A minibinder on the helical face of a piroplasm profilin

The surface covered by the binder was formed mostly by helices from the two ends of the target chain, with neighbouring loops at its edges. It mixed aliphatic and aromatic side chains with polar and acidic ones. The target was profilin from Piroplasmida, a member of a family of actin-binding proteins.

Target sequence: MADWVPTIKQLALADNACYGCGIANAEDGELFSAADIDHDDLCWDSVYRDPYEFEATDENGQPIKHQITEKATIMEVFEKRRSSIGIFIGGNKYTFANYDDDCPVGDYTFKCVSAAKNKGGAHLVKTPGGYIVICVFDENRGQNKTASRMAAFALAEYMAANGY

The starting binder had 77 residues: SPPPPGNMTLVEEYEPIAEFLKRKIAEAERKAMEAAAQGNKEEAEFYIQQVYKLKRMLADAEKKLRKAEEERRREAQ

Folding the sequences together gives this model.
């Protein structure tokens, strides 16, 4: 399998824009590559954790347990333009903030999802060739929403320019 | 969709990244000039800052490319 780690590091993680990034197949959500700023090699766990339970609270204050498969929460947003239980990436819950169907970047148009959490967030950018770039940023690391979005678009544009 | 890239050498991986960054720099420079000509000072400054960032990224990619080329040359001896 191709190793996109150098490409992710050079285009999405450069200049402290994001702390983690993955590339998934948009058809089934399966990762092709994943890297973070703390590791030299592939780092799948930065993007997808194995399925787990997440305890939330309903409107009556009672505990509810949800079974989380992180790729499924991402696929739901691209399929339905909504998020029933949140977007989960790397063991973190993000609130769905925006779906933009028409994000022009260079000669290409992407679909972009933004998600937020306290002092952080995620950008998910779908390429014309059927891939999703998933970038996560953390304000406590000196990262921000704008720089991380631009990094996600840079990687997505590179992919589109190469037929992905 | 096309499959992900196969087993690329480091030269084969870094070379198109460097070329892409060169194109992005030229694009950002053009957009900065266009914004300045239109009197859009904030937009022009934004693209100028992008040029600096992209040049840092290119310098790093070119350094890694040169190291990869050196290594390939040594292996061929």
């Amino acid at each position: 399998m191709a190793d996109w780690v150098p490409t992710i590091k050079q285009l999405a993680l450069a200049d402290n824009a994001c702390y983690g990034c993955g590339i998934a197949n948009a058809e089934d959500g399966e990762l092709f590559s994943a890297a973070d700023i703390d590791h030299d090699d592939l780092c799948w766990d930065s993007v997808y954790r194995d399925p787990y339970e997440f305890e939330a609270t309903d409107e009556n204050g009672q505990p509810i347990k949800h079974q989380i498969t992180e790729k499924a929460t991402i696929m739901e947003v691209f399929e339905k333009r909504r998020s029933s239980i949140g977007i989960f990436i790397g063991g973190n819950k993000y609130t769905f903030a925006n779906y933009d169907d028409d994000c022009p970047v260079g000669d290409y148009t992407f679909k972009c999802v933004s998600a937020a959490k306290n002092k952080g967030g995620a950008h998910l950018v779908k390429t014309p060739g059927g891939y999703i770039v998933i970038c996560v940023f953390d304000e406590n690391r000196g990262q921000n929403k704008t720089a991380s979005r631009m990094a996600a678009f840079a990687l997505a544009e590179y992919m589109a320019a190469n037929g992905y | 969709s096309p499959p992900p890239p196969g087993n690329m050498t480091l030269v084969e991986e870094y070379e198109p990244i460097a070329e892409f960054l060169k194109r992005k720099i030229a694009e950002a420079e053009r957009k900065a000039m266009e914004a300045a000509a239109q009197g859009n000072k904030e937009e022009a400054e934004f693209y100028i800052q992008q040029v600096y960032k992209l040049k840092r990224m290119l310098a790093d990619a070119e350094k890694k490319l040169r190291k990869a080329e050196e290594e390939r040359r040594r292996e061929a001896q």

Everything said here about binding, structures and outcomes alike, came from computation rather than measurement.

The binder began with a proline-rich loop beside the target's Trp4 and Tyr164. Its first helix laid Ile17, Phe20 and Leu21 around the target's Leu11, while Lys24 formed a salt bridge with the target's Glu157. Its second helix reached the target's Gln10, Ala14, Asp15 and Met150. A script chose the replacements, always in the binder, and each mutant was compared with the working design, the best one so far.

The first mutant carried Pro4→Val, Gly6→Val and Ile17→Asn, and its predicted recognition of the target deteriorated sharply. No reliable bound arrangement emerged. Ile17 had rested against the target's Thr7, Gln10, Leu11 and Tyr158, where a polar amide would probably be costly to bury, although the two loop replacements may have contributed.

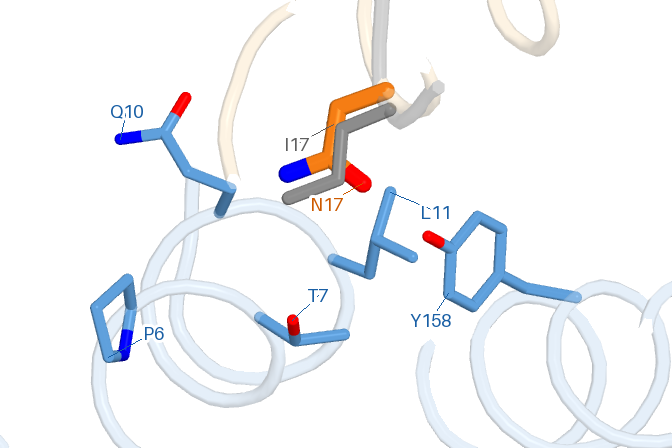
Ile17→Asn overlaid on the earlier pose near the target's Thr7, Leu11 and Tyr158, with the old side chain gray, the new one orange and target residues blue. Only one of the repeated predictions is pictured each time, with dashes for its possible hydrogen bonds; a bond that most other predictions lack is treated as absent in the text.

The combination of Pro4→Leu, Glu13→Met and Ile17→Leu seemed to hurt predicted binding badly. The binder's placement became uncertain. Methionine could not reproduce the hydrogen bonds from Glu13 to the target's Thr7, and leucine branches differently from isoleucine. Pro4, which had lain against the target's Trp4, was gone too.

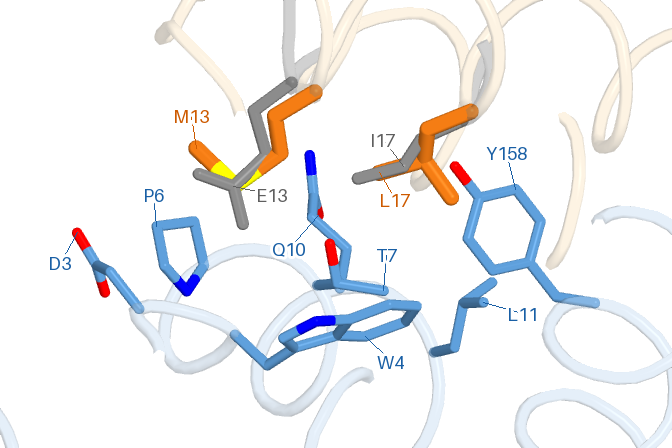
Glu13→Met and Ile17→Leu near the target's Pro6, Thr7, Leu11 and Tyr158.

Next came Pro2→Arg, Gly6→Leu and Ile17→Leu, a large predicted regression from the working design. Again the complex was poorly defined. Pro2 had touched the end of the target chain, while Gly6 had hardly met the target. The recurrence of Leu17 hinted that shape mattered there as well as hydrophobicity, but neither mutant isolated it.

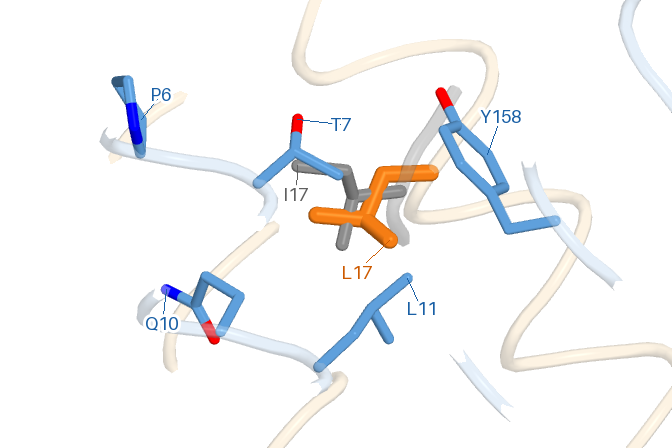
Ile17→Leu among the target's Thr7, Gln10, Leu11 and Tyr158.

With Pro4→Val, Pro5→Phe and Glu27→Lys, recognition was predicted to deteriorate greatly. Phe5 kept proline's contact with the target's Trp4 and added its Tyr158, Asn162 and Tyr164, while Lys27 removed a like-charge pairing with its Glu157. However, Val4 slipped off that tryptophan, and the binder's Ala61 lost a backbone hydrogen bond to the target's Gln10. The contacts did not readily explain so large a drop.

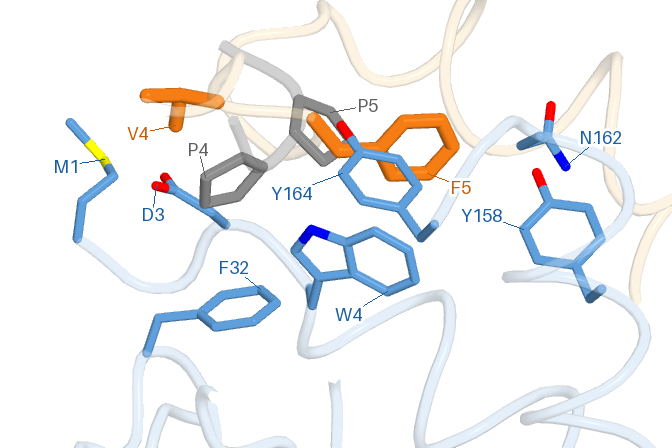
Pro5→Phe and Pro4→Val near the target's Trp4, Tyr158 and Tyr164.

Together, Pro4→Asp, Phe20→Gln and Lys53→Gln appeared very harmful to predicted binding. The model found no dependable way to seat this mutant. Phe20 had covered the target's Leu11, Glu157 and Tyr158, and glutamine offered much less nonpolar surface. The other replacements removed a proline beside the target's Trp4 and a positive charge beside its Asp15.

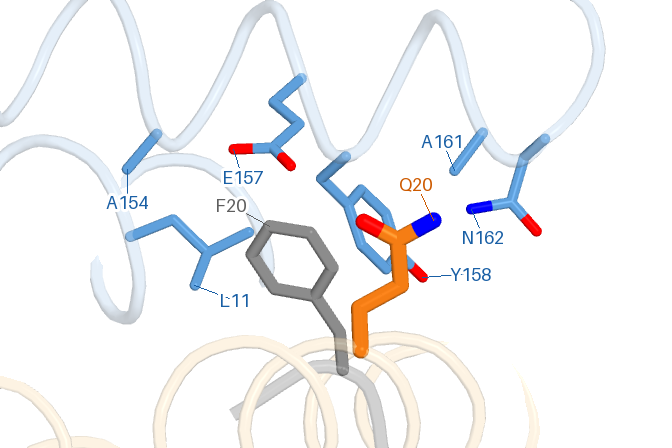
Phe20→Gln overlaid on the earlier pose near the target's Leu11, Glu157 and Tyr158.

The mutant with Phe20→Val, Leu21→Tyr and Lys53→Asn fell far behind the working design in the prediction. Its position on the target was unresolved. Both first-helix residues had touched the target's Leu11, so shrinking one and enlarging the other may have spoiled their fit, though the shortening at position 53 could also have mattered.

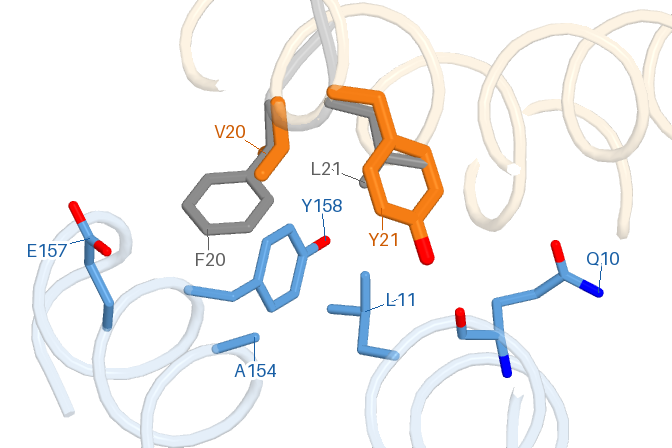
Phe20→Val and Leu21→Tyr overlaid on the earlier pose around the target's Leu11 and Tyr158.

Once Ser1→Asp, Ile17→Ala and Asp60→Leu were made, modelled recognition declined steeply. No convincing complex formed. Ser1 had made no lasting contact, so the likelier causes were the space left beside the target's Leu11 by the small alanine and the loss of Asp60's hydrogen bond to the target's Gln10.

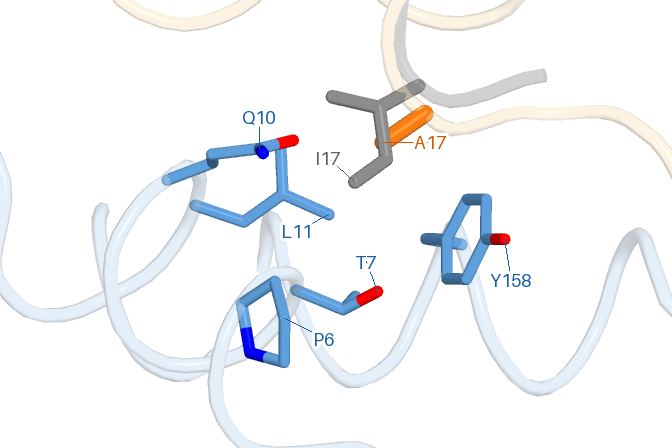
Ile17→Ala facing the target's Thr7, Leu11 and Tyr158.

The set Pro3→Lys, Met57→Phe and Ala61→Thr seemed to help predicted binding, and this mutant became the working design. Where methionine had touched the target's Leu11 and Ala14, Phe57 lay against its Ala14 and Asp15. Thr61, which brought a hydroxyl, kept a hydrogen bond to the target's Gln10, and the binder's Lys64 gained one. The backbone hydrogen bond at position 3 moved from the target's Tyr164 to its Tyr131. A broad ring and better polar pairing were both plausible benefits, but their shares could not be separated.

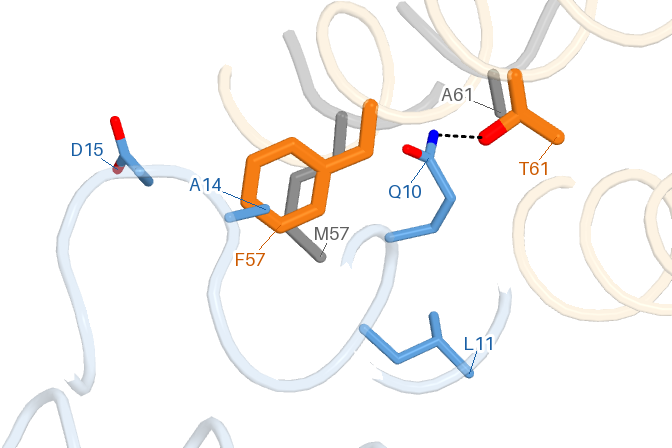
Met57→Phe and Ala61→Thr beside the target's Gln10, Leu11, Ala14 and Asp15.

Lys53→Leu, made alone, was a predicted improvement on the working design and was carried forward. By then the lysine only grazed the target's Asp15, whereas leucine nestled against its Asp15, Ala147 and Met150. The binder's Phe20 also gained contact with the target's Ala154, although the opening loop lost its hydrogen bonds to the target's Tyr131. Despite the nearby acid, this site apparently rewarded nonpolar packing more than a loosely held positive charge.

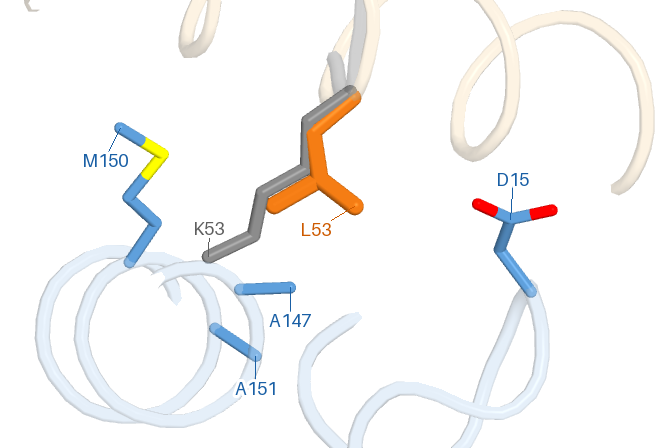
Lys53→Leu near the target's Asp15, Ala147 and Met150, with the old binder overlaid on the new pose.

When Lys3→Tyr, Leu21→Gly and Phe57→Trp were introduced, expected recognition deteriorated severely. The binding arrangement could no longer be trusted. Phe57 had by now settled among the target's Leu11, Ala14, Asp15, Ala17 and Ala151, where tryptophan may have been too large. Glycine also removed the side chain that Leu21 had placed against the target and tends to weaken helices.

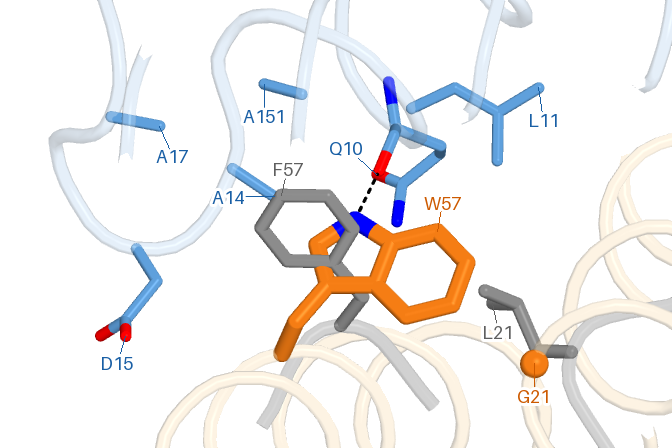
Phe57→Trp and Leu21→Gly around the target's Leu11, Ala14, Ala17 and Ala151.

The replacements Glu13→Met, Tyr14→Trp and Phe57→Met looked strongly detrimental to predicted binding. Met13 still touched the target's Pro6, and Trp14 reached both its Pro6 and Gln10. Met57, however, retained only the target's Leu11 and Ala14, giving up Asp15, Ala17 and Ala151. That retreat suggested the ring filled this site better, without clearing the other replacements.

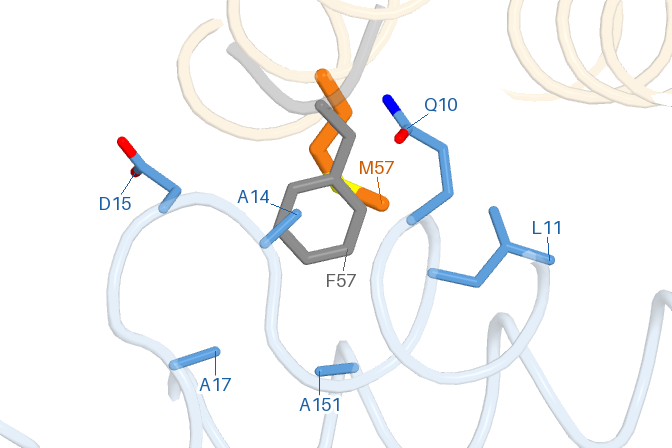
Phe57→Met near the target's Leu11, Ala14, Asp15, Ala17 and Ala151.

For Pro5→Val, Glu13→Asp and Phe20→Leu, the prediction was a major step back from the working design. The mutant lacked a credible bound position. Phe20 had spanned the target's Ala154, Glu157 and Tyr158, which leucine might cover less fully. Aspartate kept the charge of Glu13 but shortened its reach towards the target's Pro6.

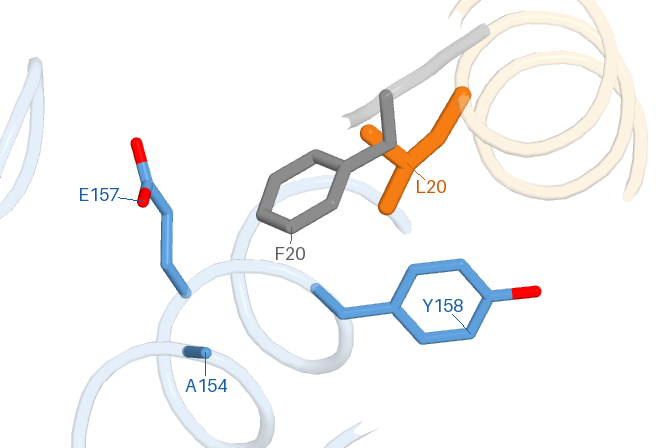
Phe20→Leu facing the target's Ala154, Glu157 and Tyr158.

After Lys3→Trp, Phe57→Ile and Lys64→Thr, computed recognition dropped a long way. No well-supported complex remained. Isoleucine was hydrophobic but lacked the flat face that Phe57 had presented to the target's alanines. Threonine was probably too short to inherit Lys64's hydrogen bond to the target's Gln10, so the cause stayed ambiguous.

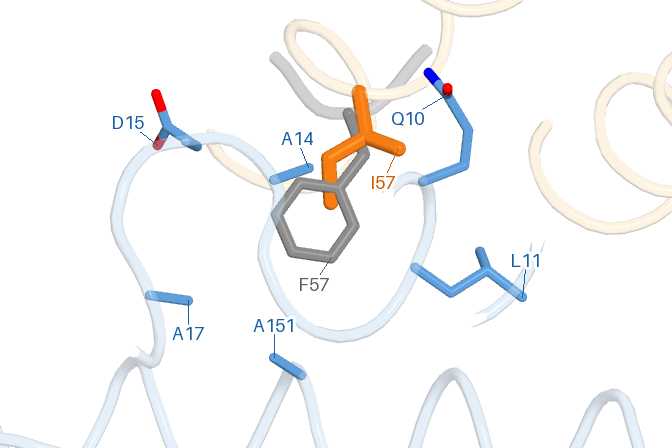
Phe57→Ile among the target's Leu11, Ala14, Ala17 and Ala151.

The single replacement Ile17→Ser seemed to hurt predicted binding profoundly. It was enough by itself to leave the binder without a reliable placement. Small, polar serine presumably could not fill the space between the target's Thr7, Gln10, Leu11 and Tyr158. This tied a loss directly to position 17 and fitted the earlier mutants containing asparagine, leucine or alanine there.

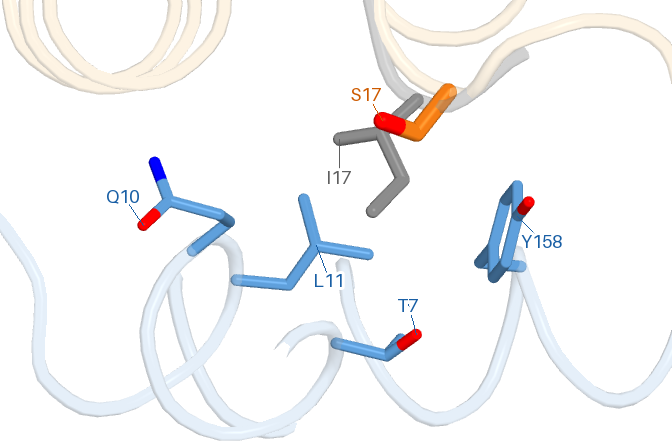
Ile17→Ser overlaid on the earlier pose near the target's Thr7, Gln10, Leu11 and Tyr158.

Then came Leu21→Tyr, Phe46→His and Arg56→Tyr, modelled as a large regression from the working design. The docking was uncertain. Tyrosine could not preserve Arg56's salt bridge to the target's Asp15, histidine offered a more polar ring to its Met150, and Tyr21 may have crowded its Leu11.

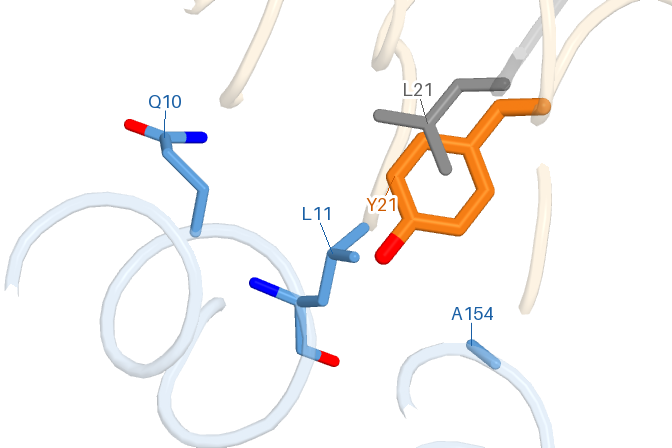
Leu21→Tyr near the target's Gln10, Leu11 and Ala154.

With Leu21→Tyr, Glu27→Leu and Leu53→Gly in place, recognition was expected to worsen drastically. This mutant also found no secure position. Glycine removed the side chain that had met the target's Asp15, Ala147 and Met150, and the bulky Tyr21 was present again. Any relief of repulsion between Glu27 and the target's Glu157 was evidently insufficient.

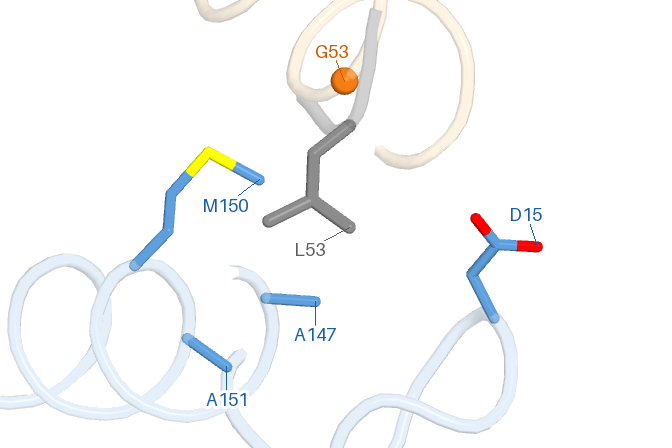
Leu53→Gly beside the target's Asp15, Ala147 and Met150.

On its own, Leu21→Glu appeared to hurt predicted binding, though less than the preceding losses. Glutamate still touched the target's Leu11, as leucine had, and the binder's Pro5 regained contact with the target's Trp4. The likely cost was chemical, since a charged group now sat beside a hydrophobic side chain.

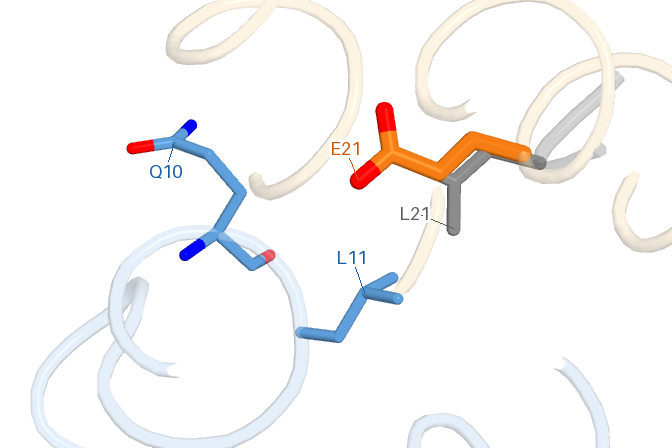
Leu21→Glu next to the target's Gln10 and Leu11.

The mutant with Pro16→Ala, Phe46→Tyr and Lys64→Met was a predicted advance on the working design and replaced it. Ala16, like proline, only brushed the target's Tyr158, and Tyr46 kept an aromatic ring on its Met150. Met64 gave up a hydrogen bond to the target's Gln10. Elsewhere, the binder's Pro5, Leu10 and Glu13 gained contacts with the target's Trp4, Pro6 and Thr7, respectively. Removing a proline may have made the first helix more regular, but no replacement was tested separately.

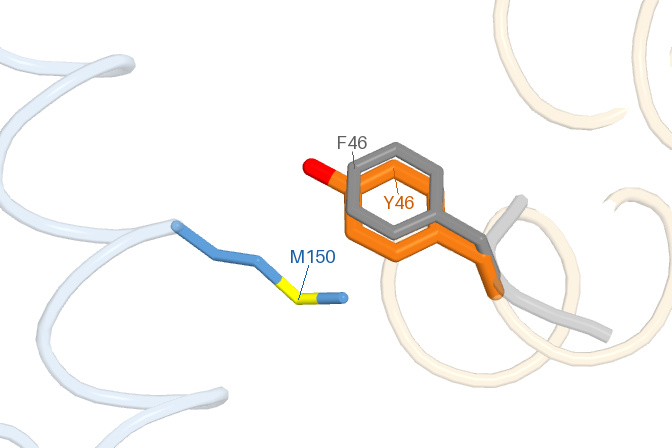
Phe46→Tyr against the target's Met150.

That mutant was the best overall, predicted to bind far better than the start and with a confidently modelled interface. It retained Pro3→Lys, Pro16→Ala, Phe46→Tyr, Lys53→Leu, Met57→Phe, Ala61→Thr and Lys64→Met.

Final sequence: SPKPPGNMTLVEEYEAIAEFLKRKIAEAERKAMEAAAQGNKEEAEYYIQQVYLLKRFLADTEKMLRKAEEERRREAQ

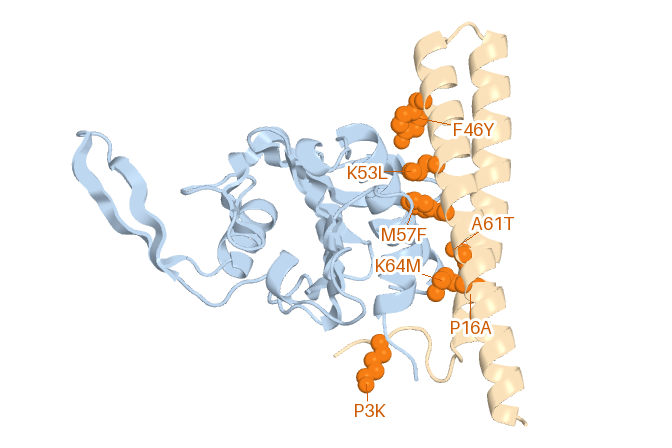
The final complex, with the target pale blue, the binder pale orange and side chains that differ from the start shown as orange spheres.

The predictions favored a closely fitted hydrophobic centre around the target's Leu11 and Tyr158. Single replacements gave the firmest evidence, preferring isoleucine to serine at binder position 17, leucine to glutamate at 21, and leucine to lysine at 53, near the target's Met150. Combined replacements suggested, less certainly, phenylalanine at both 20 and 57, over the target's alanine-rich patches.

Around that centre, the favored design kept Pro4 and Pro5 on the target's Trp4 and an aromatic ring at 46 on its Met150. Its polar residues had matching partners: Glu13 with the target's Thr7, Asp60 and Thr61 with its Gln10, Lys24 with its Glu157, and Arg56 with its Asp15. Above all, the predictions argued against small or polar side chains at the hydrophobic anchors, and cautioned against assuming that a bulkier or differently branched hydrophobic residue would fit equally well.